The binder covers a patch of acylphosphatase from Rhizobium etli formed by a glycine-rich loop, the helix that follows it and a neighbouring loop. All structures and binding effects described here are computed, not measured.

Target sequence: MSDHNEAVRVRISGRVQGVGFRMWTRDEALRLGVTGWVRNEADGSVSALIAGADSAISAMIERLRRGPAGASVSGVETEVAQLENMPRDFRITG

Starting binder sequence: SDYYYYLFDYYGDYFFYFYYYYYEKGELEEPFSPEDVAAMERLFELFRSGLDPREMSDEELEAFLRELVELLLRTLKTLGFDSPEAFAAFGRQ

The predicted pose of the binder on its target:
Amino acid sequence: MSDHNEAVRVRISGRVQGVGFRMWTRDEALRLGVTGWVRNEADGSVSALIAGADSAISAMIERLRRGPAGASVSGVETEVAQLENMPRDFRITG
Amino acid sequence: SDYYYYLFDYYGDYFFYFYYYYYEKGELEEPFSPEDVAAMERLFELFRSGLDPREMSDEELEAFLRELVELLLRTLKTLGFDSPEAFAAFGRQ
């Protein structure tokens, strides 16, 4: 039986830039075994792609709803993503 | 301006990553003076009170950044790091 990795695109709203959110996200992703990327957006939000086992993705989303201590997360929007090639690491891309 | 927002984003990220990694994990108090701990907590409280760099003048941002960078570099030197980048590389382990 073939294994399937899942992927979710996430948009995090609030006061989430300039507060270490992206570095914290990378550290949490590494801890949870999640791959993908995170970046700042021009509108002040943070975007991420997270990929891994369903339980790891769920745990990661719950962490993102809280964020690091300096952040004030007002919303987290998620969307299932379909990827041809699953990421092998987690990177800050912007 | 975009320039001061960029500096805020850059230094803010490193300060809060440093603050989170050491303060919330309970490690910041060992090598730091009470004065530096209080300064770190005061900066954190300013952010929690709703400080928004997009609503600040360049003069306000410059003044805030001077204080933030001075504290960041002082505390990183206490931990033996010469730059925010060196600290971030260490924290990835």

Every mutation is in the binder. Each variant is built on, and compared with, the best design so far, which at first is the starting sequence.

Is p.Tyr17Ala + p.Phe47Tyr predicted to make a better binder?

Result: No, it is predicted to be far worse. Binder Tyr17, in helix 1, originally lies against target Met23 and hydrogen-bonds to Asp27, and alanine is too small for either role. Binder Phe47, in helix 2, bonds to target Arg15 through its backbone. The variant has no reliable docked position, and either mutation could be responsible.

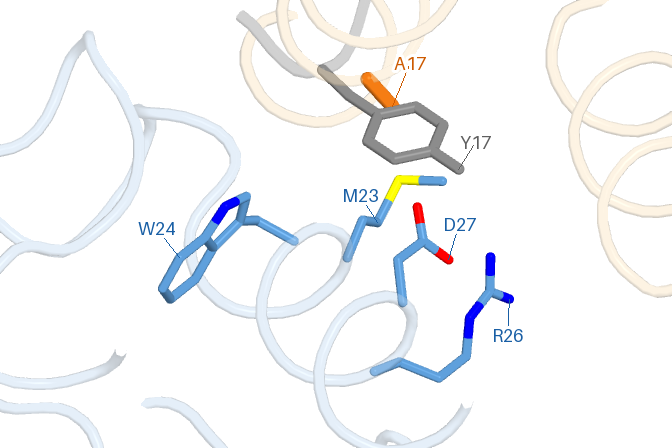
Binder p.Tyr17Ala near target Met23, Trp24 and Asp27, with the old side chain gray, the new one orange and target residues blue. The close-ups each come from a single predicted structure, whose polar contacts are dashed; the description keeps to bonds found in a majority of the models.

How does predicted affinity change with p.Tyr17Pro + p.Leu51Met?

Result: It falls sharply, and the model cannot place the binder with confidence. Proline removes the same tyrosine contacts and may also distort helix 1. The binder's loop residue Leu51 only grazes target Arg15, so position 17 is the likelier cause, though it is not tested alone.

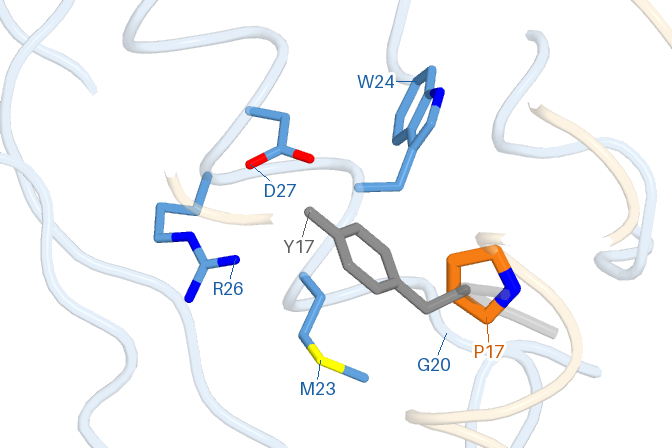
Binder p.Tyr17Pro, laid onto the earlier design's pose, near target Met23, Trp24 and Asp27.

Does p.Phe8Ala + p.Gly12Ala weaken predicted binding?

Result: Yes, greatly, leaving no dependable binding arrangement. In helix 1, Phe8 brushes target Gly18, and Gly12 brushes Gly18, Val19 and Gly20. Such light contacts do not explain the loss. Perhaps a methyl at position 12 crowds the target loop, or Phe8 supports the binder's fold.

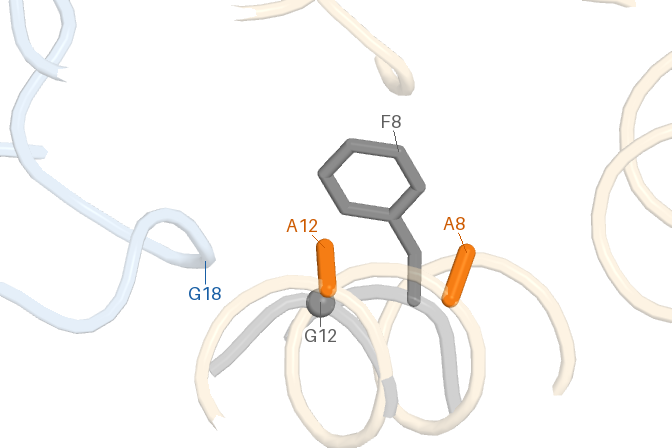
Binder p.Phe8Ala + p.Gly12Ala, laid onto the earlier design's pose, near target Gly18.

True or false: p.Phe16Trp changes predicted binding very little?

Result: True. Tryptophan rests on target Val19 and Gly70 just as phenylalanine does, so this helix 1 site seems to accept a larger ring without rewarding it. Elsewhere, binder Tyr20 loses its hydrogen bond to target Trp24. Phe16 stays.

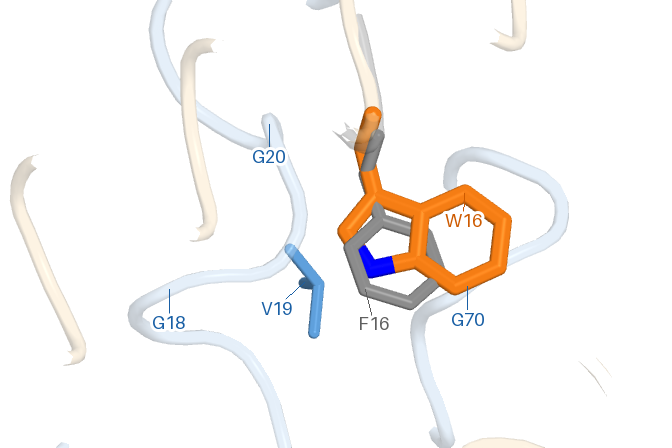
Binder p.Phe16Trp beside target Val19 and Gly70.

Is the p.Asp13His variant predicted to be the better binder?

Result: No, it is predicted to be much worse, with its placement uncertain. From helix 1, Asp13 hydrogen-bonds to the backbone of target Gly18, Val19 and Gly20, nestles against Gly20 and Met23, and forms a salt bridge with Arg22. A small carboxylate suits backbone NH groups beside a positive charge. Histidine, bulkier and mostly neutral, probably cannot take its place.

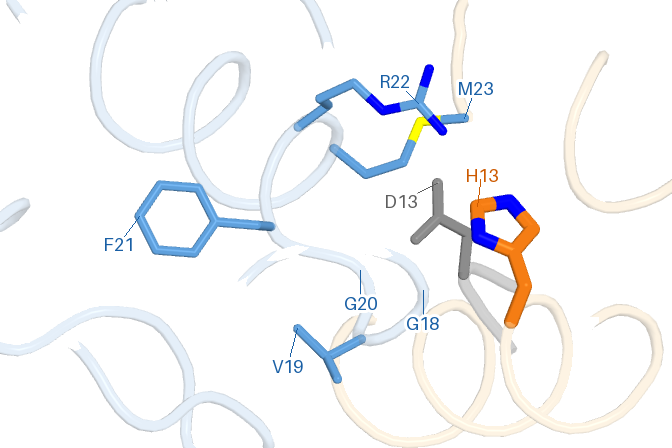
Binder p.Asp13His beside target Gly18, Val19, Gly20 and Arg22.

What happens to predicted affinity with p.Asp13Ser + p.Phe16Leu?

Result: It drops steeply, and no convincing complex emerges. Serine lacks the charge and reach that Asp13 offers the target loop and Arg22, while leucine removes the flat ring over target Val19 and Gly70. Their separate costs are unknown.

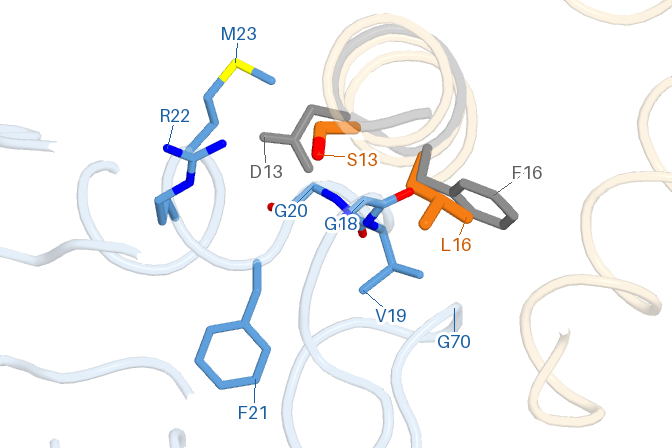
Binder p.Asp13Ser + p.Phe16Leu, laid onto the earlier design's pose, near target Val19, Arg22 and Gly70.

Does p.Phe44Ile + p.Ala88Tyr weaken binding in the model?

Result: No, it strengthens it, and both mutations are carried forward. In helix 2, Ile44 gives up the contact Phe44 makes with target Ala69 and Gly70, while binder Arg48 gains a hydrogen bond to the Ala69 backbone. In helix 4, Tyr88 presses against target Met23, which alanine scarcely reaches. Binder Tyr20 loses its bond to target Trp24. Covering the greasy methionine with a ring plausibly helps, but neither mutation can be credited alone.

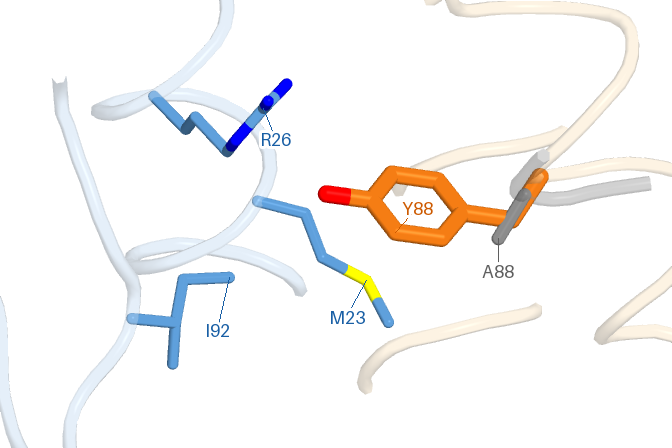
Binder p.Ala88Tyr near target Met23, Arg26 and Ile92.

True or false: p.Phe47Lys + p.Thr75Val has little effect on predicted binding?

Result: False; predicted binding deteriorates badly. Lys47 keeps phenylalanine's contact with target Val19 but loses the backbone hydrogen bond to Arg15. Position 75, in helix 3, has no lasting target contact either way. Binder Phe16 leaves target Gly70 and binder Arg48 releases Ala69, while binder Tyr20 and Tyr21 settle on target Gly70 and Trp24, respectively. This suggests an unfavourable shift across the interface.

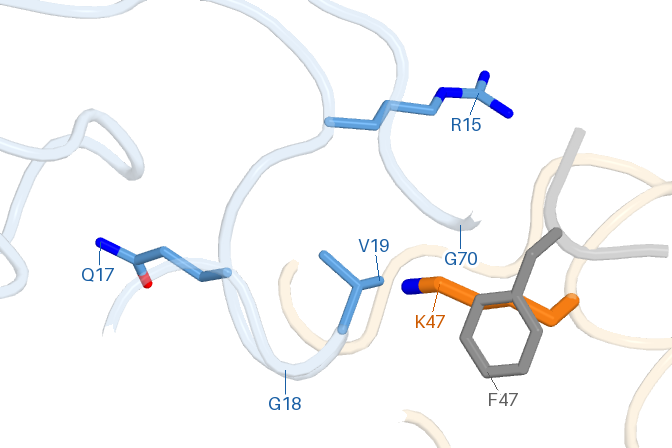
Binder p.Phe47Lys near target Arg15, Val19 and Gly70.

Is p.Gly91Ala predicted to give a better binder?

Result: Yes, a far better one, which becomes the best design so far. Neither residue at this helix 4 position holds a contact with the target, although binder Asp13 gains a backbone-to-backbone hydrogen bond with target Gly18. Alanine favours helices more than glycine does, so the benefit may come from a steadier binder.

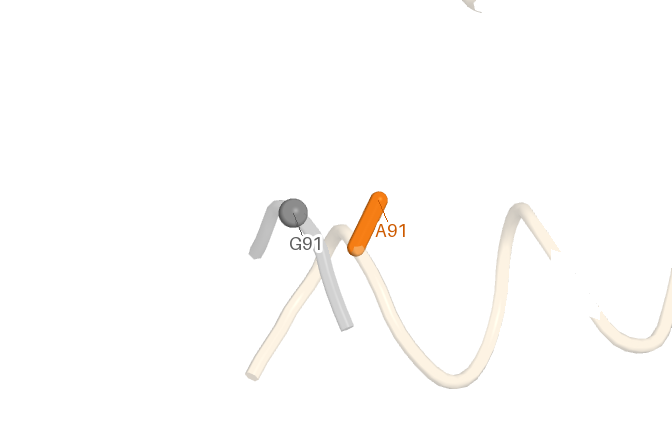
Binder p.Gly91Ala, with no target residue close enough to be drawn.

How does predicted affinity respond to p.Phe16Met + p.Asp52Tyr?

Result: It falls a long way, and the docking becomes unreliable. Flexible methionine replaces the ring on target Val19 and Gly70. Tyrosine removes the negative charge of binder loop residue Asp52, which lies against positive target Arg15. Either loss could matter.

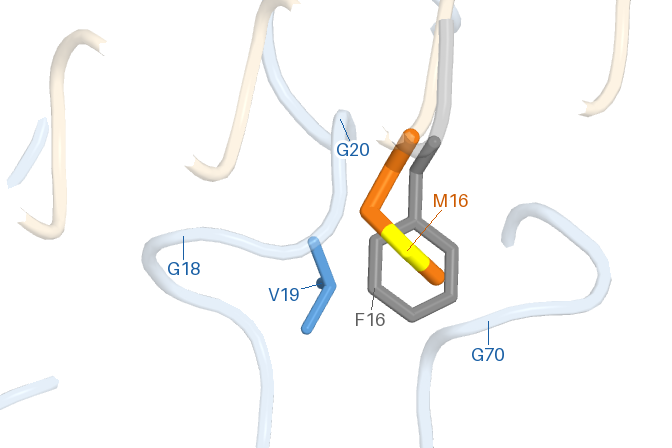
Binder p.Phe16Met beside target Val19 and Gly70.

Is p.Asp9Glu + p.Phe16Val expected to weaken binding?

Result: Yes, severely, with no trustworthy complex to inspect. Asp9, in helix 1, forms a salt bridge with target Arg22 and hydrogen-bonds to Asn40 and the Gly18 backbone. Glutamate keeps the charge but extends it further. Valine is small and poorly suited to helices, and every variant lacking a ring at position 16 has fared badly, though always with a second mutation.

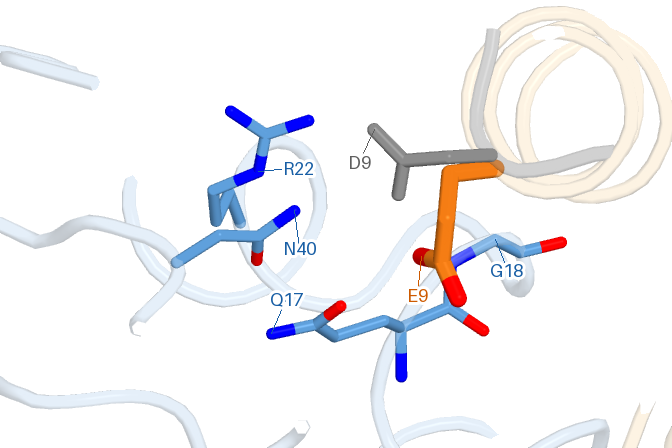
Binder p.Asp9Glu, laid onto the earlier design's pose, near target Gly18, Arg22 and Asn40.

True or false: p.Arg48Met leaves predicted binding nearly unchanged?

Result: True. Binder Arg48 bonds to the backbone of target Ala69 but sits close to the like charge of target Arg66. Methionine only skims target Arg15, Ala69 and Gly70. Losing the bond and relieving the repulsion may cancel out. Arg48 stays.

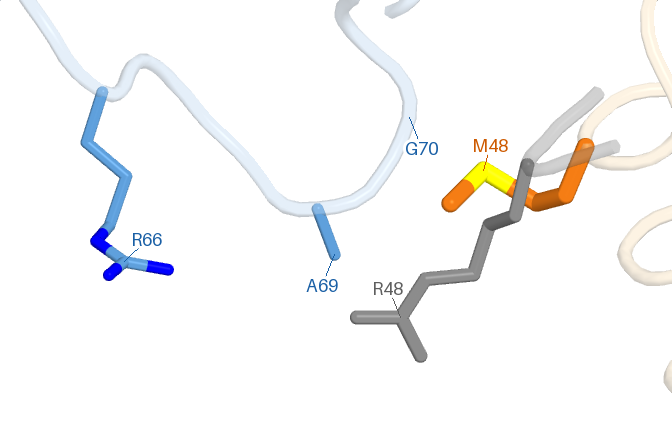
Binder p.Arg48Met near target Arg66, Ala69 and Gly70.

Is the p.Asp9Leu + p.Leu51Glu variant predicted to bind better?

Result: Yes, and both mutations are kept. Leu9 trades aspartate's polar bonds for packing against target Gln17, so those bonds are apparently dispensable. Glu51 retains the backbone hydrogen bond that Leu51 by now makes to target Arg15, and adds a negative charge that may suit the arginine. Binder Tyr17 gains contact with target Trp24, binder Lys25 pairs with target Asp27, and binder Arg48 bonds to the target's Ala71 backbone. Binder Tyr5 loses its hydrogen bond to target Gln17. The credit cannot be divided between the mutations.

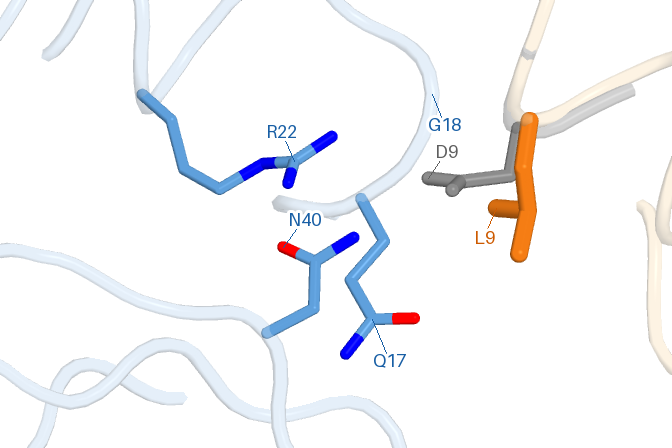
Binder p.Asp9Leu near target Gln17, Gly18, Arg22 and Asn40.

What does p.Asp13His + p.Gly50Met do to predicted affinity?

Result: It lowers it drastically, and the binder finds no convincing position. Binder Gly50, in a loop, bonds to target Arg15 through its backbone, which a side chain might disturb. However, p.Asp13His alone was very damaging earlier, so losing the carboxylate's hold on the target loop and Arg22 is probably explanation enough.

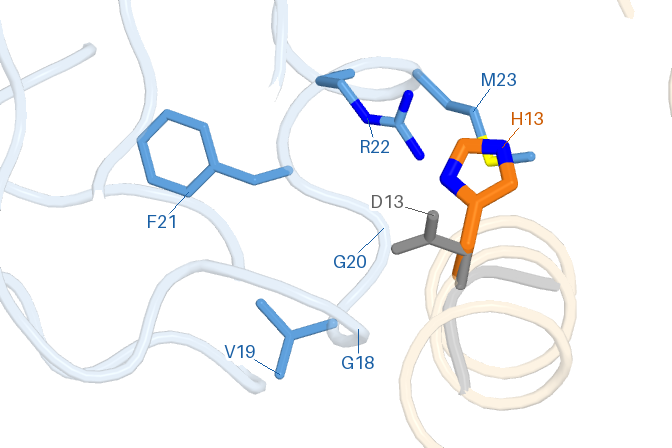
Binder p.Asp13His, laid onto the earlier design's pose, near target Gly18, Val19, Gly20 and Arg22.

Does p.Tyr5Trp weaken predicted binding?

Result: No, it looks unaffected. In helix 1, tryptophan leans on target Gln17, which Tyr5 now hardly reaches, but binder Phe47 stops packing against target Arg15. The exchange appears roughly even, and Tyr5 stays.

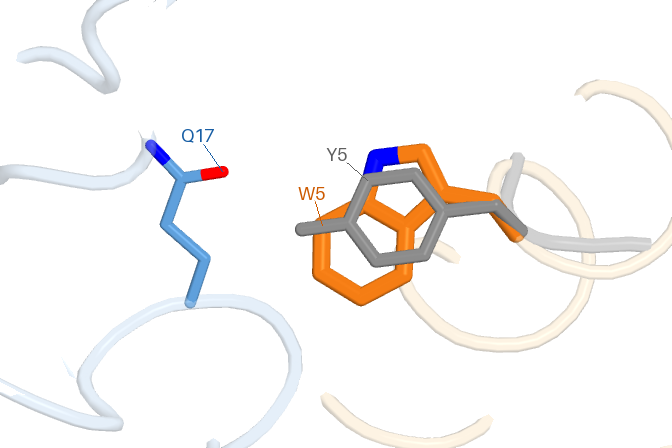
Binder p.Tyr5Trp beside target Gln17.

True or false: p.Phe47Lys alone makes little difference to predicted binding?

Result: False; predicted binding deteriorates, and Phe47 stays. Lysine still touches target Val19 but loses both the packing and the backbone bond to Arg15. An aromatic face can lie against arginine, whereas another positive charge probably repels it. Binder Leu9 replaces Phe8 against target Gly18, binder Tyr17 leaves target Trp24, and binder Tyr20 loses a hydrogen bond to target Glu28.

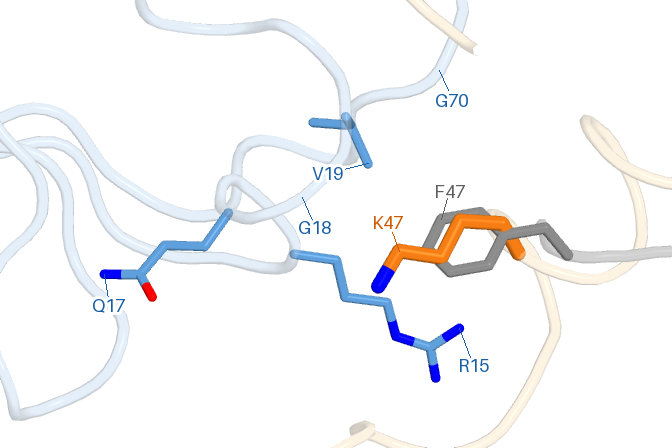
Binder p.Phe47Lys near target Arg15, Gln17 and Val19.

The best design overall carries p.Asp9Leu + p.Phe44Ile + p.Leu51Glu + p.Ala88Tyr + p.Gly91Ala. It is predicted to bind far better than the start, with a confidently modelled interface.

Final binder sequence: SDYYYYLFLYYGDYFFYFYYYYYEKGELEEPFSPEDVAAMERLIELFRSGEDPREMSDEELEAFLRELVELLLRTLKTLGFDSPEAFYAFARQ

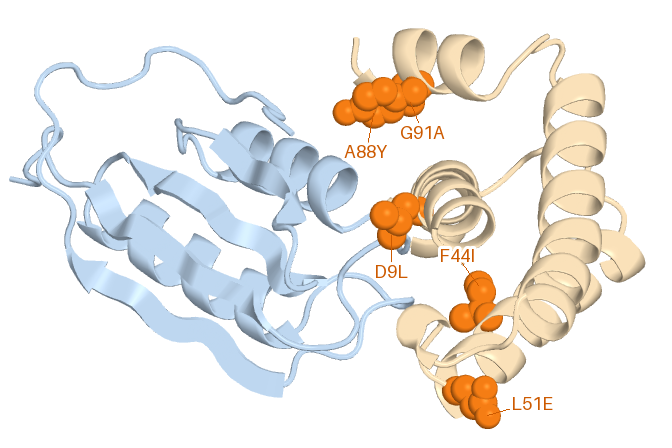
The whole final complex, with the target pale blue, the binder pale orange and side chains that differ from the start as orange spheres.

For this target, the predictions favour aspartate at binder position 13, facing the backbone of target Gly18 to Gly20 and the charge of Arg22. Around it they favour aromatic side chains: phenylalanine or tryptophan at 16 over target Val19 and Gly70, tyrosine at 17 against Met23, Trp24 and Asp27, and phenylalanine at 47 against Arg15 and Val19. Binder Gly50, Glu51 and Asp52 also meet target Arg15, mainly through backbone bonds. Alanine at 91 helps, apparently indirectly, while Leu9 with Glu51 and Ile44 with Tyr88 are supported only as pairs. Positions 5 and 48 allow some freedom.

The clearest things to avoid are histidine at 13 and lysine at 47. On the weaker evidence of paired mutations, the predictions also discourage serine at 13, removing the rings at 16 or 17, and changing Phe8 and Gly12 together to alanine.